Engineer: What is the target, and where does the binder sit?

Analyst: It is Altered inheritance of mitochondria 32 protein from Helotiales, or possibly one domain of it. The site is an exposed strand with neighbouring loops and a short helical turn. All structures and binding effects here are computed, with none measured.

Engineer: Here is the target sequence: MTSDHSSTVPIEVAISDIIVTESETNQSPMVKLKVALRNKSDKPISFLRWSTPFDPRAVPSGVFEFKSAATGELAPCLNLKLNRKMPESGTYDGEDIEHIDAGGEISKNIEVKAPEVVLSKGEKYVVKAKGSWMHVITGETTDMKSDDDGALRGDFESEGVEVETG

And the starting minibinder, 72 residues long: EEDYDPKYSIYLYADNEAQLPALKEWLDDFIDEIIEEGKKDDGVEDVEIEVEYEEDGDGYSIHIYVYYVRKQ

The two are predicted to dock like this:
């Protein structure tokens, strides 16, 4: 382990447990998946969930990328652009803070469906979770300040997982 | 002064008019979720939503502004 990676976020993102179902109402397949975040460090971690797989708006915001294996094109996505305002206090709301014990893991079940992401029947996709860690600190906190110079930032990109819709 | 707390805004784009019916249905559900999430905050009395539609090329830009009405 090198000390030169001071901005490297020690959280691993993995997708598993993929289930494809057909929707009678909109004819676009629905995909259910599990996303897991694993704390690779020996210290507890707290992070701002914005733009992560745990963001309540993750799916319509494009955190889960579905790329056609045949064409290389991304499945259509609403691609919401969220402009979240900082509280005047300078402290993030506690409900936006997630926590992972040292060496621990948290996971969430995700539903992917139209119109948020529009998948074609009979298509093979590779799905990845991609986004950014905006604010990560070691330790457990209920008082995460937006101007904390010690906070880690970085990008994440999970391994790709194959999904066949049809 | 009003006790309105602007929390966030959301922008999305509909490529063409044919998408609008499904998108409007989704938007109604989405707004309901926004309101329910805001009301989970003990300090929030109400959530107010403003939605603006604007033609943008061959499609439409949709802007959603979310305000929390804070308890006294």
């Amino acid at each position: 382990m090198t000390s030169d990676h001071s901005s490297t976020v020690p959280i691993e993102v993995a997708i598993s447990d993929i289930i494809v179902t057909e929707s009678e109402t909109n004819q676009s397949p629905m995909v259910k998946l599990k996303v897991a975040l694993r704390n690779k460090s020996d210290k507890p971690i707290s992070f701002l969930r914005w733009s992560t797989p745990f963001d309540p708006r993750a799916v319509p915001s494009g955190v889960f990328e579905f790329k056609s294996a045949a064409t290389g094109e991304l499945a259509p996505c609403l691609n919401l652009k969220l402009n979240r305002k900082m509280p005047e206090s300078g402290t993030y709301d506690g409900e936006d803070i997630e926590h992972i014990d040292a060496g621990g893991e948290i996971s969430k079940n995700i539903e992917v469906k139209a119109p948020e992401v529009v998948l074609s029947k009979g298509e093979k996709y590779v799905v990845k979770a991609k986004g950014s860690w905006m604010h990560v600190i070691t330790g457990e906190t209920t008082d995460m300040k937006s101007d904390d110079d010690g906070a880690l930032r970085g990008d994440f990109e999970s391994e790709g997982v194959e999904v066949e819709t049809g | 002064e009003e006790d309105y707390d602007p929390k966030y805004s959301i922008y999305l784009y509909a490529d063409n008019e044919a998408q609008l019916p499904a998108l409007k249905e989704w938007l109604d559900d989405f707004i309901d979720e926004i309101i329910e999430e805001g009301k989970k905050d003990d300090g929030v009395e109400d959530v107010e939503i403003e939605v603006e539609y604007e033609e943008d090329g061959d499609g439409y830009s949709i802007h959603i502004y979310v305000y929390y009405v804070r308890k006294q």

How do they meet?

Analyst: The binder's first strand pairs with the target's, with backbone hydrogen bonds from binder Lys7, Ser9 and Tyr11 to target Lys85, Asn83 and Lys81. Binder Ile10, Leu12 and Trp26 cover the target's Leu80, while binder Glu33 and Glu37 form salt bridges with its Arg57. This design is the first incumbent, the best so far, against which a candidate is judged.

Engineer: What happens with the binder mutations P6A, Y8H and I34L?

Analyst: That candidate is far less likely to bind, by the model. Tyr8 lies against the target's Arg84, whereas His8 finds no steady partner. Ala6, like the proline, only grazes target Lys85, and Leu34 loses a faint touch on target Arg57. Backbone bonds to target Lys85 and Asn83 disappear, suggesting loosened strand pairing, though no single mutation can be blamed.

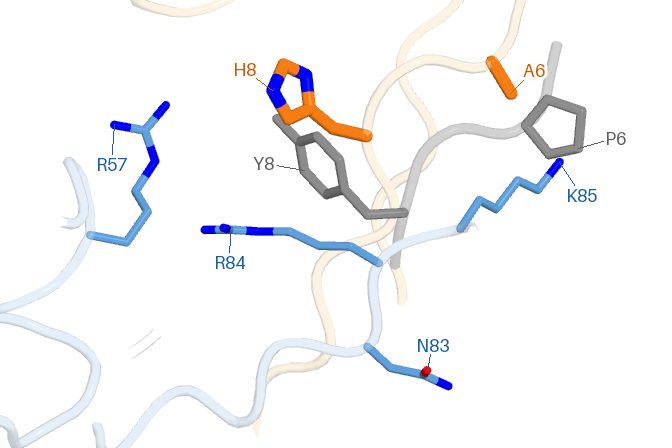
Y8H and P6A near target Arg57, Asn83, Arg84 and Lys85, with old side chains gray, new ones orange and target residues blue. Each close-up shows one of several predicted models, with close polar atoms joined by dashes; some don't hold up in repeat predictions, and the text doesn't count them.

Engineer: What about I10M, F30R and E37L?

Analyst: They are predicted to be tolerated, and the incumbent stays. Met10 covers the target's Leu80 and Leu82 as isoleucine does. In the binder's helix, Arg30 trades packing for a like charge near target Arg57, and Leu37 gives up a salt bridge to it. The contacts don't explain why this costs so little.

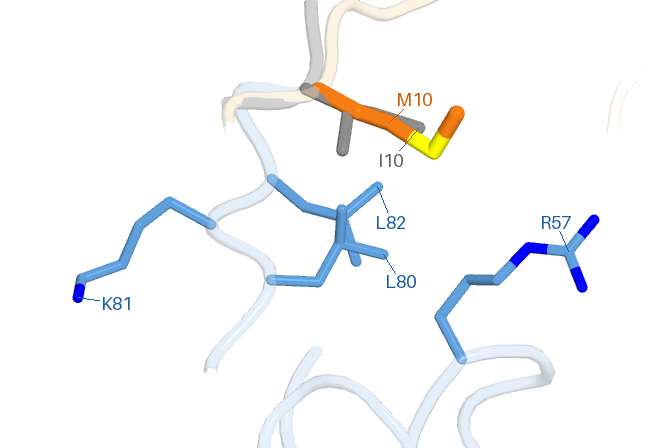
I10M with target Arg57, Leu80, Lys81 and Leu82.

Engineer: And L23Y, in the helix?

Analyst: Predicted affinity is about unchanged, so it is not adopted. Leucine and tyrosine both rest against the target's Leu78, and the larger ring apparently adds little.

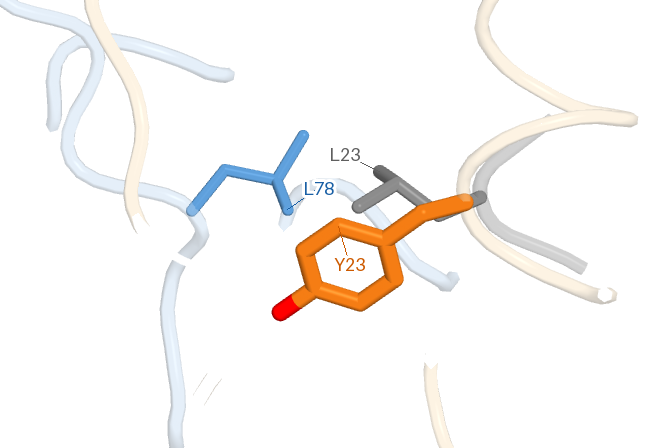
L23Y beside target Leu78.

Engineer: How do Y4K, S9E and D41N fare?

Analyst: Together they are predicted to strengthen binding, and this becomes the incumbent. Position 4 has no steady target contact either way, and Glu9 keeps the backbone bond to target Asn83. Neutral Asn41 removes a negative charge beside target Asp93, plausibly easing repulsion. Binder Asn16, Ala18 and Gln19 also gain contacts with target Pro76, Val118 and Pro115, respectively. The credit belongs to the set.

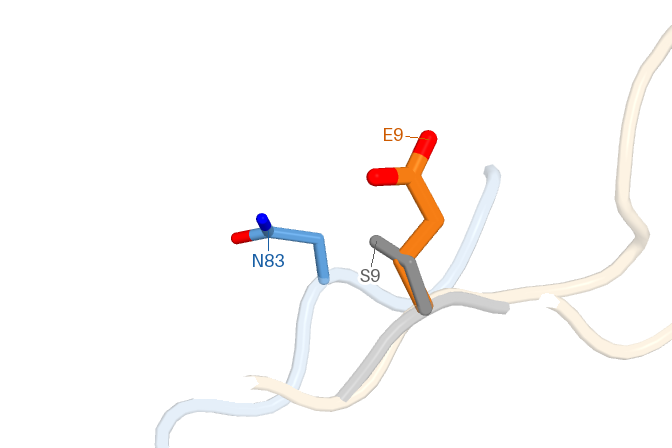
S9E beside target Asn83.

Engineer: What does Y8E do?

Analyst: It is expected to enhance affinity and is carried forward. Tyrosine simply leans on the target's Arg84, while glutamate forms salt bridges with both Arg84 and Arg57. An acid between these arginines seems a good match. Binder Lys7 also gains bridges to target Glu95 and Asp96, though it loses its backbone bond to Lys85.

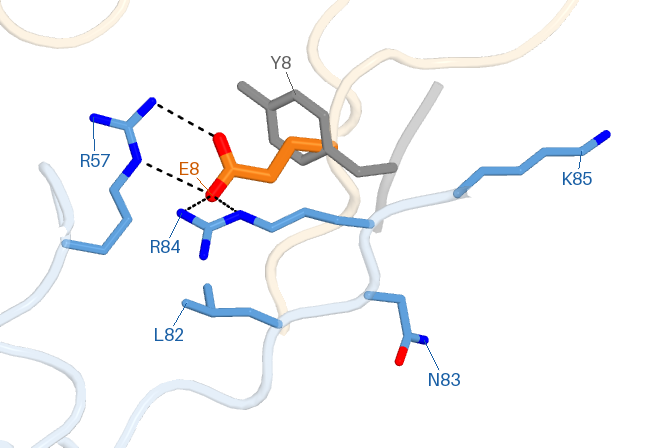
Y8E among target Arg57, Leu82, Asn83, Arg84 and Lys85.

Engineer: What comes of P6L with S61D?

Analyst: The pair is predicted to be advantageous, making a new incumbent. Leu6 settles against the target's Lys85, where proline has no steady contact, and binder Lys7 regains its backbone bond, though binder Asp5 loses a bridge to Lys85. Position 61, on the third strand, has no steady partner before or after. Leucine may suit the strand better than proline, but its effect is not isolated.

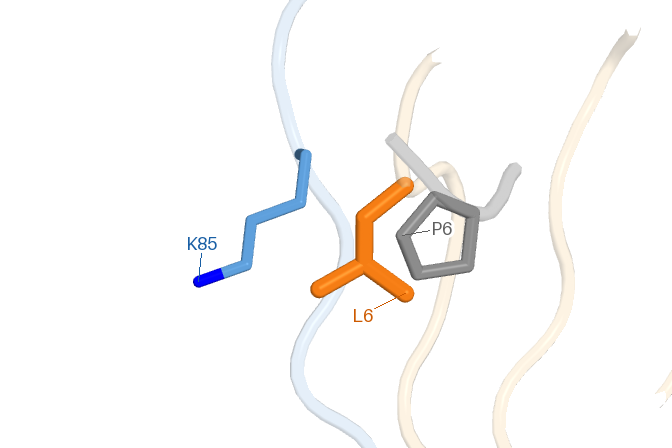
P6L beside target Lys85.

Engineer: Suppose we take Q19E, F30V and I34L.

Analyst: This candidate is about as likely to bind, by the model, so the incumbent stands. Glu19 loses the glutamine's hydrogen bond to the backbone of target Pro115, while Val30 and Leu34 retreat from target Arg57. New contacts from binder Leu12, Leu23 and Trp26 to target Leu78, Pro115 and Leu80 may compensate.

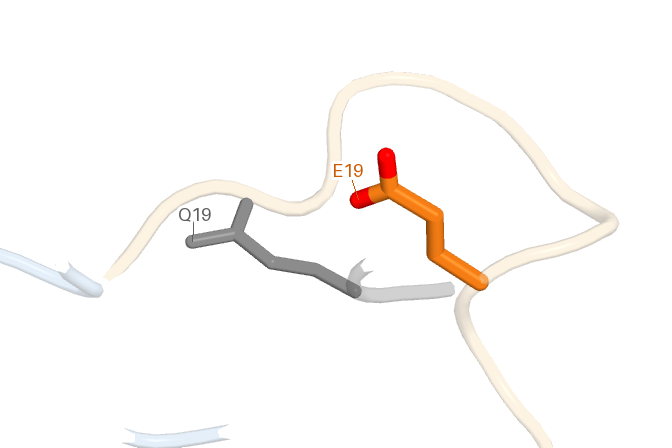
Q19E, with the old binder laid onto the new pose and no target residue close enough to draw.

Engineer: And A22I with F30L?

Analyst: These helix mutations are predicted to be neutral and are left behind. Ile22 meets the target's Pro115 just as alanine does. Leu30 keeps the phenylalanine's contact with target Arg57 but not with Leu80, which binder Trp26 now covers, perhaps making up the difference.

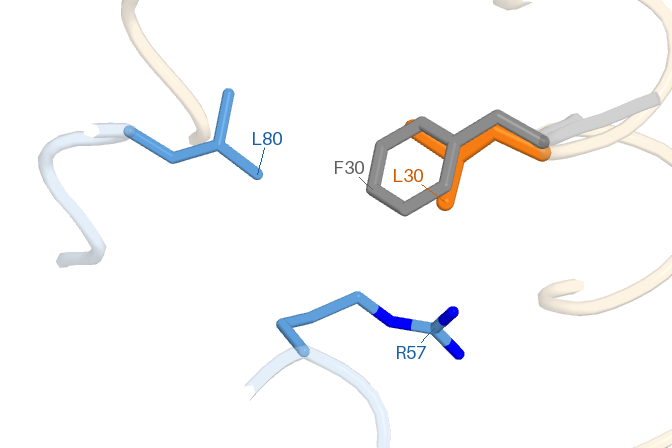
F30L with target Arg57 and Leu80.

Engineer: What is the result of L6R, E8I and E37D?

Analyst: They are predicted to be severely damaging. Arg6 hardly reaches the target's Lys85, and Ile8 cannot form the glutamate's bridges to target Arg57 and Arg84. The shorter Asp37 keeps a bridge to target Arg57 but loses one to Arg49. Binder Lys7 loses its bridges too. Disrupted charge pairing is a likely cause, though the mutations cannot be separated.

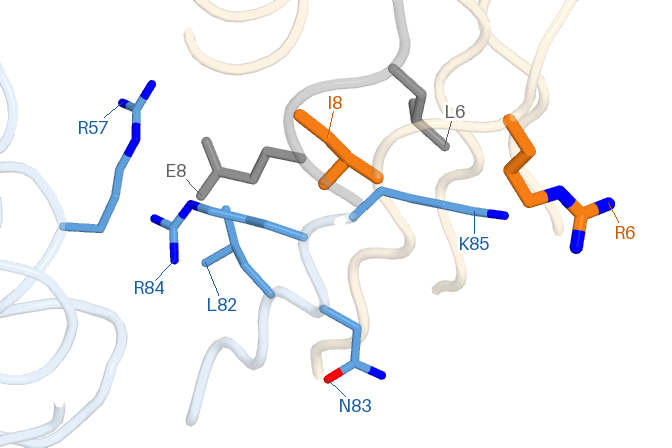
E8I and L6R near target Arg57, Leu82, Asn83, Arg84 and Lys85.

Engineer: How about K7S with L23Y?

Analyst: That is expected to reduce affinity. Ser7 keeps the backbone bond to the target's Lys85 but lacks the lysine's bridges to Asp93 and Asp96. Tyr23 makes fuller contact with target Leu78 than leucine does. Since L23Y alone is neutral in the earlier prediction, the lost positive charge is the likelier cause.

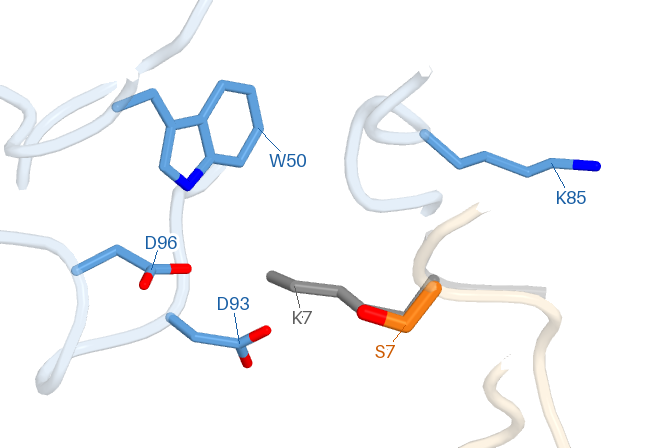
K7S with target Trp50, Lys85, Asp93 and Asp96.

Engineer: Where do Y11H, E37M and N41D leave us?

Analyst: With the same incumbent, as they are predicted to weaken binding. His11 keeps the backbone bond to the target's Lys81 but loses the tyrosine's packing against it. Met37 forfeits the bridges to target Arg49 and Arg57. Asp41 puts a negative charge beside target Asp93 and Glu95, where asparagine hydrogen-bonds to the Glu95 backbone. Any of these could contribute.

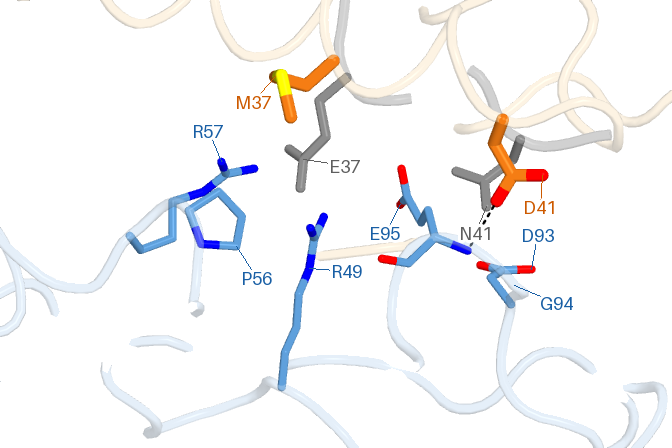
N41D and E37M near target Arg49, Pro56, Arg57, Asp93 and Glu95.

Engineer: What does E2T do?

Analyst: It is predicted to be tolerated, without displacing the incumbent. Neither glutamate nor threonine makes steady target contact from this loop at the start of the binder.

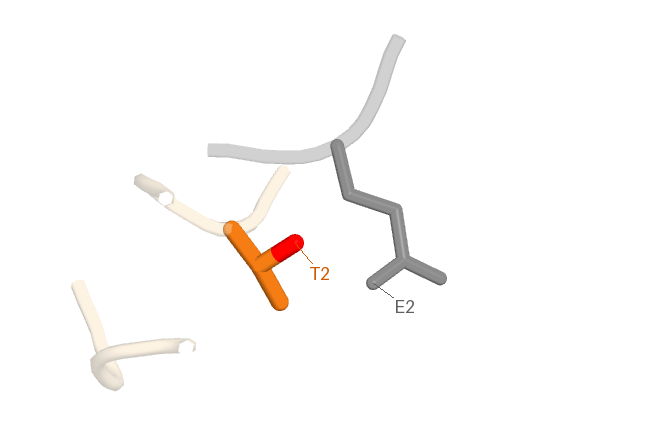
E2T, with the old binder laid onto the new pose and no target residue near enough to show.

Engineer: And Y11E, F30Y and R70I?

Analyst: By the model, this candidate is much less likely to bind. Glu11 retains the backbone bond to the target's Lys81, but despite its opposite charge it forms no salt bridge to replace the ring's packing. Tyr30 touches target Arg57 but no longer Leu80. On the third strand, Ile70 loses the arginine's bridge to target Asp93. How the loss divides among them is unclear.

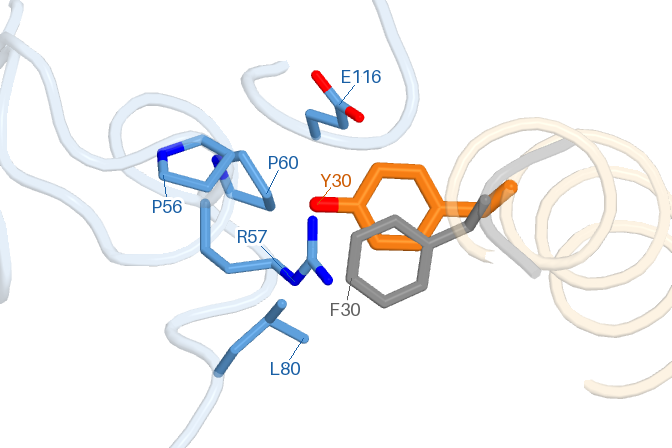
F30Y with target Pro56, Arg57, Pro60, Leu80 and Glu116.

Engineer: What follows from E8M, E9D and K40A?

Analyst: A large drop in affinity is expected. Met8 lies against the target's Leu82 and Arg84 but cannot bridge to the arginines. Asp9 preserves the hydrogen bonds to target Asn83, and Ala40 gives up most of the lysine's contact with target Glu95. Losing the acid at position 8 is the leading suspect, given the predicted gain from Y8E alone.

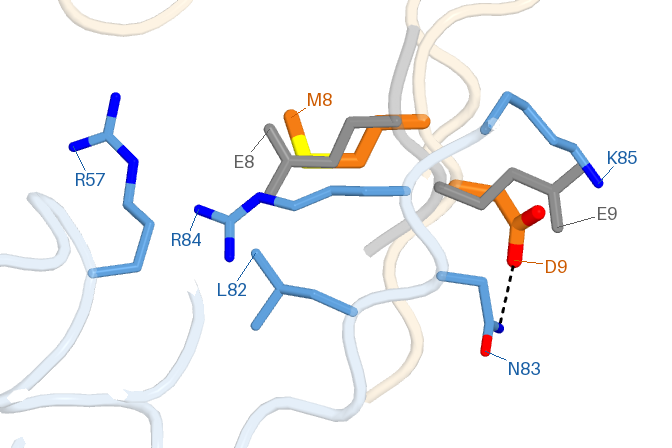
E9D and E8M near target Arg57, Leu82, Asn83, Arg84 and Lys85.

Engineer: What about D5V?

Analyst: It is predicted to weaken binding. Neither side chain has a steady target contact in this comparison. Binder Glu9, Ala18 and Gln19 lose interactions farther along, but the local contacts don't explain why.

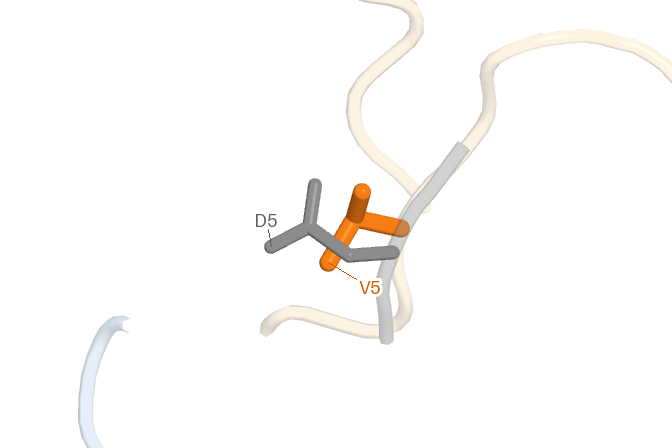
D5V, with no target residue close enough to draw.

Engineer: How does Q19E do alongside R70E?

Analyst: The pair is predicted to be damaging. Glu19 again loses contact with the target's Pro115 and Val118. Glu70 reverses the charge that pairs with target Asp93, and binder Lys7 loses its bridges to Asp93 and Asp96. Q19E appears in an earlier neutral candidate, so suspicion falls more on R70E.

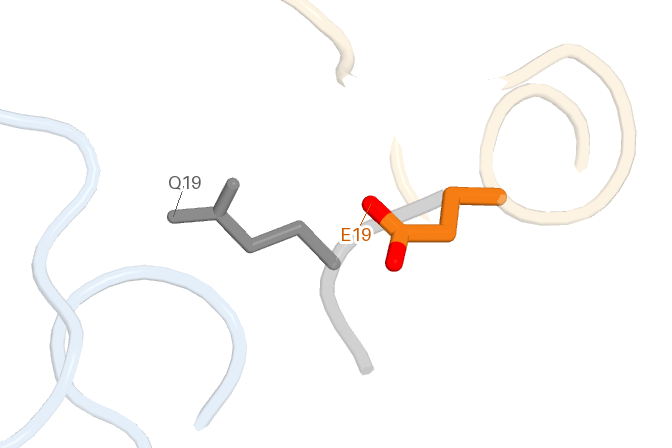
Q19E, with the old binder laid onto the new pose and no target residue within drawing range.

Engineer: And Q19L with E37M?

Analyst: That candidate is less likely to bind, by the model. Leucine's side chain cannot make the glutamine's hydrogen bond to target Pro115 and only brushes Val118. Met37 again drops the bridges to target Arg49 and Arg57. Both positions change in neutral candidates too, so their importance may depend on context.

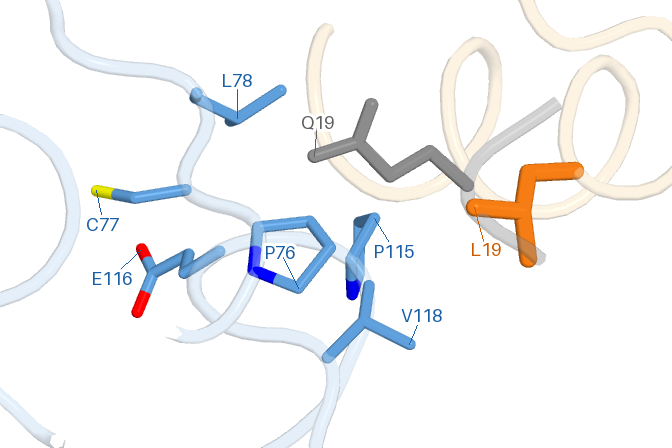
Q19L with target Pro76, Cys77, Leu78, Pro115, Glu116 and Val118.

Engineer: What happens with K7A?

Analyst: It is predicted to weaken binding greatly. The backbone bond to the target's Lys85 survives, but the bridges to Asp93 and Asp96 vanish. Together with the serine result, this suggests that the position needs the lysine's reach and charge as well as strand pairing.

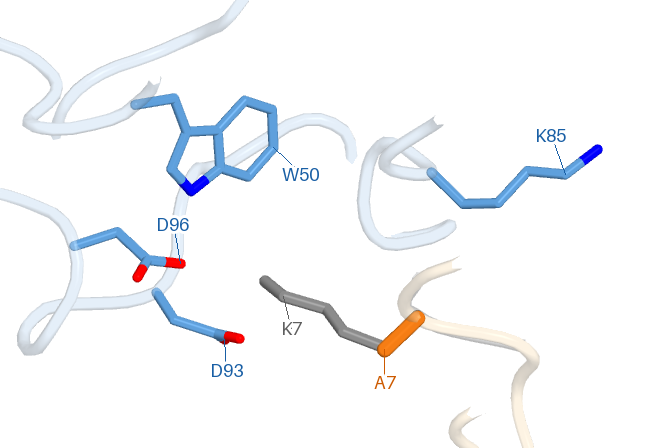
K7A with target Trp50, Lys85, Asp93 and Asp96.

Engineer: And L6F?

Analyst: It is expected to reduce affinity sharply. Phenylalanine sits against the target's Lys85 as leucine does, yet the distant binder residues Ala18 and Gln19 lose contacts with target Val118 and Pro115. The bulkier ring may shift the binder, although the contacts don't account for so large an effect.

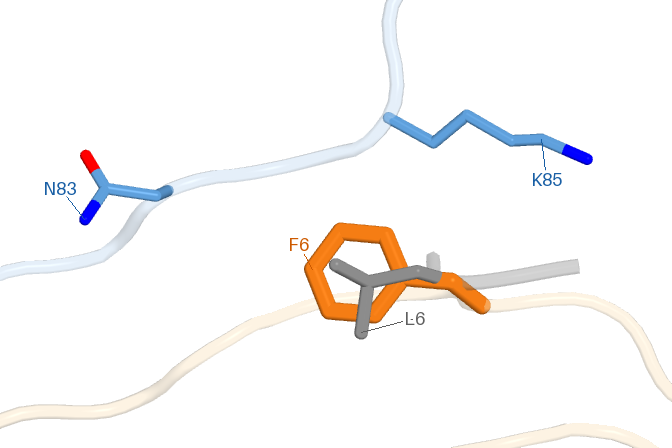
L6F beside target Asn83 and Lys85.

Engineer: Which design is best overall?

Analyst: The incumbent carrying Y4K, P6L, Y8E, S9E, D41N and S61D. By the model it is far more likely to bind than the start, and its predicted interface is confident. Its sequence is: EEDKDLKEEIYLYADNEAQLPALKEWLDDFIDEIIEEGKKNDGVEDVEIEVEYEEDGDGYDIHIYVYYVRKQ

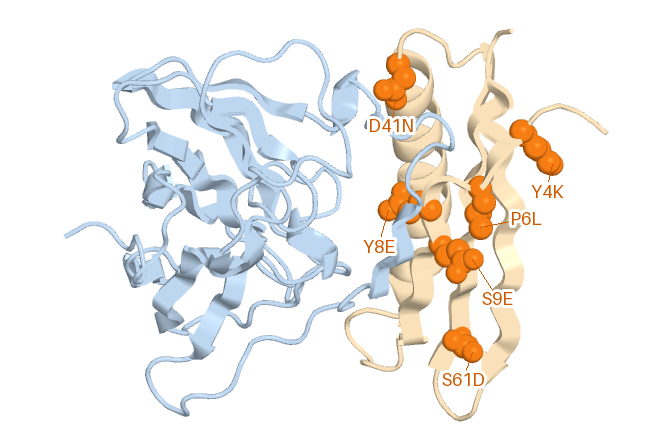
The whole final complex, with the target pale blue, the binder pale orange and side chains that differ from the start as orange spheres.

Engineer: So what does this target want from a binder?

Analyst: The predictions favor a strand paired with the target's Lys81 to Lys85 stretch, with side chains matched to the charges around it. Single mutations give the clearest evidence: binder Lys7 for target Asp93 and Asp96, binder Glu8 for target Arg57 and Arg84, and leucine over phenylalanine at position 6.

Combined mutations give weaker support to binder Tyr11 against target Lys81, Glu37 near target Arg49 and Arg57, and neutral Asn41 and positive Arg70 by target Asp93. Binder Ile10, Leu12 and Trp26 provide hydrophobic cover for the target's leucines, though the latter two are never varied. Positions 2, 10, 22, 23, 30 and 34 accept some substitutions.

The predictions argue against shortening binder Lys7, removing the acid at position 8, putting valine in place of Asp5, or placing acids at positions 41 and 70, by the target's acidic patch.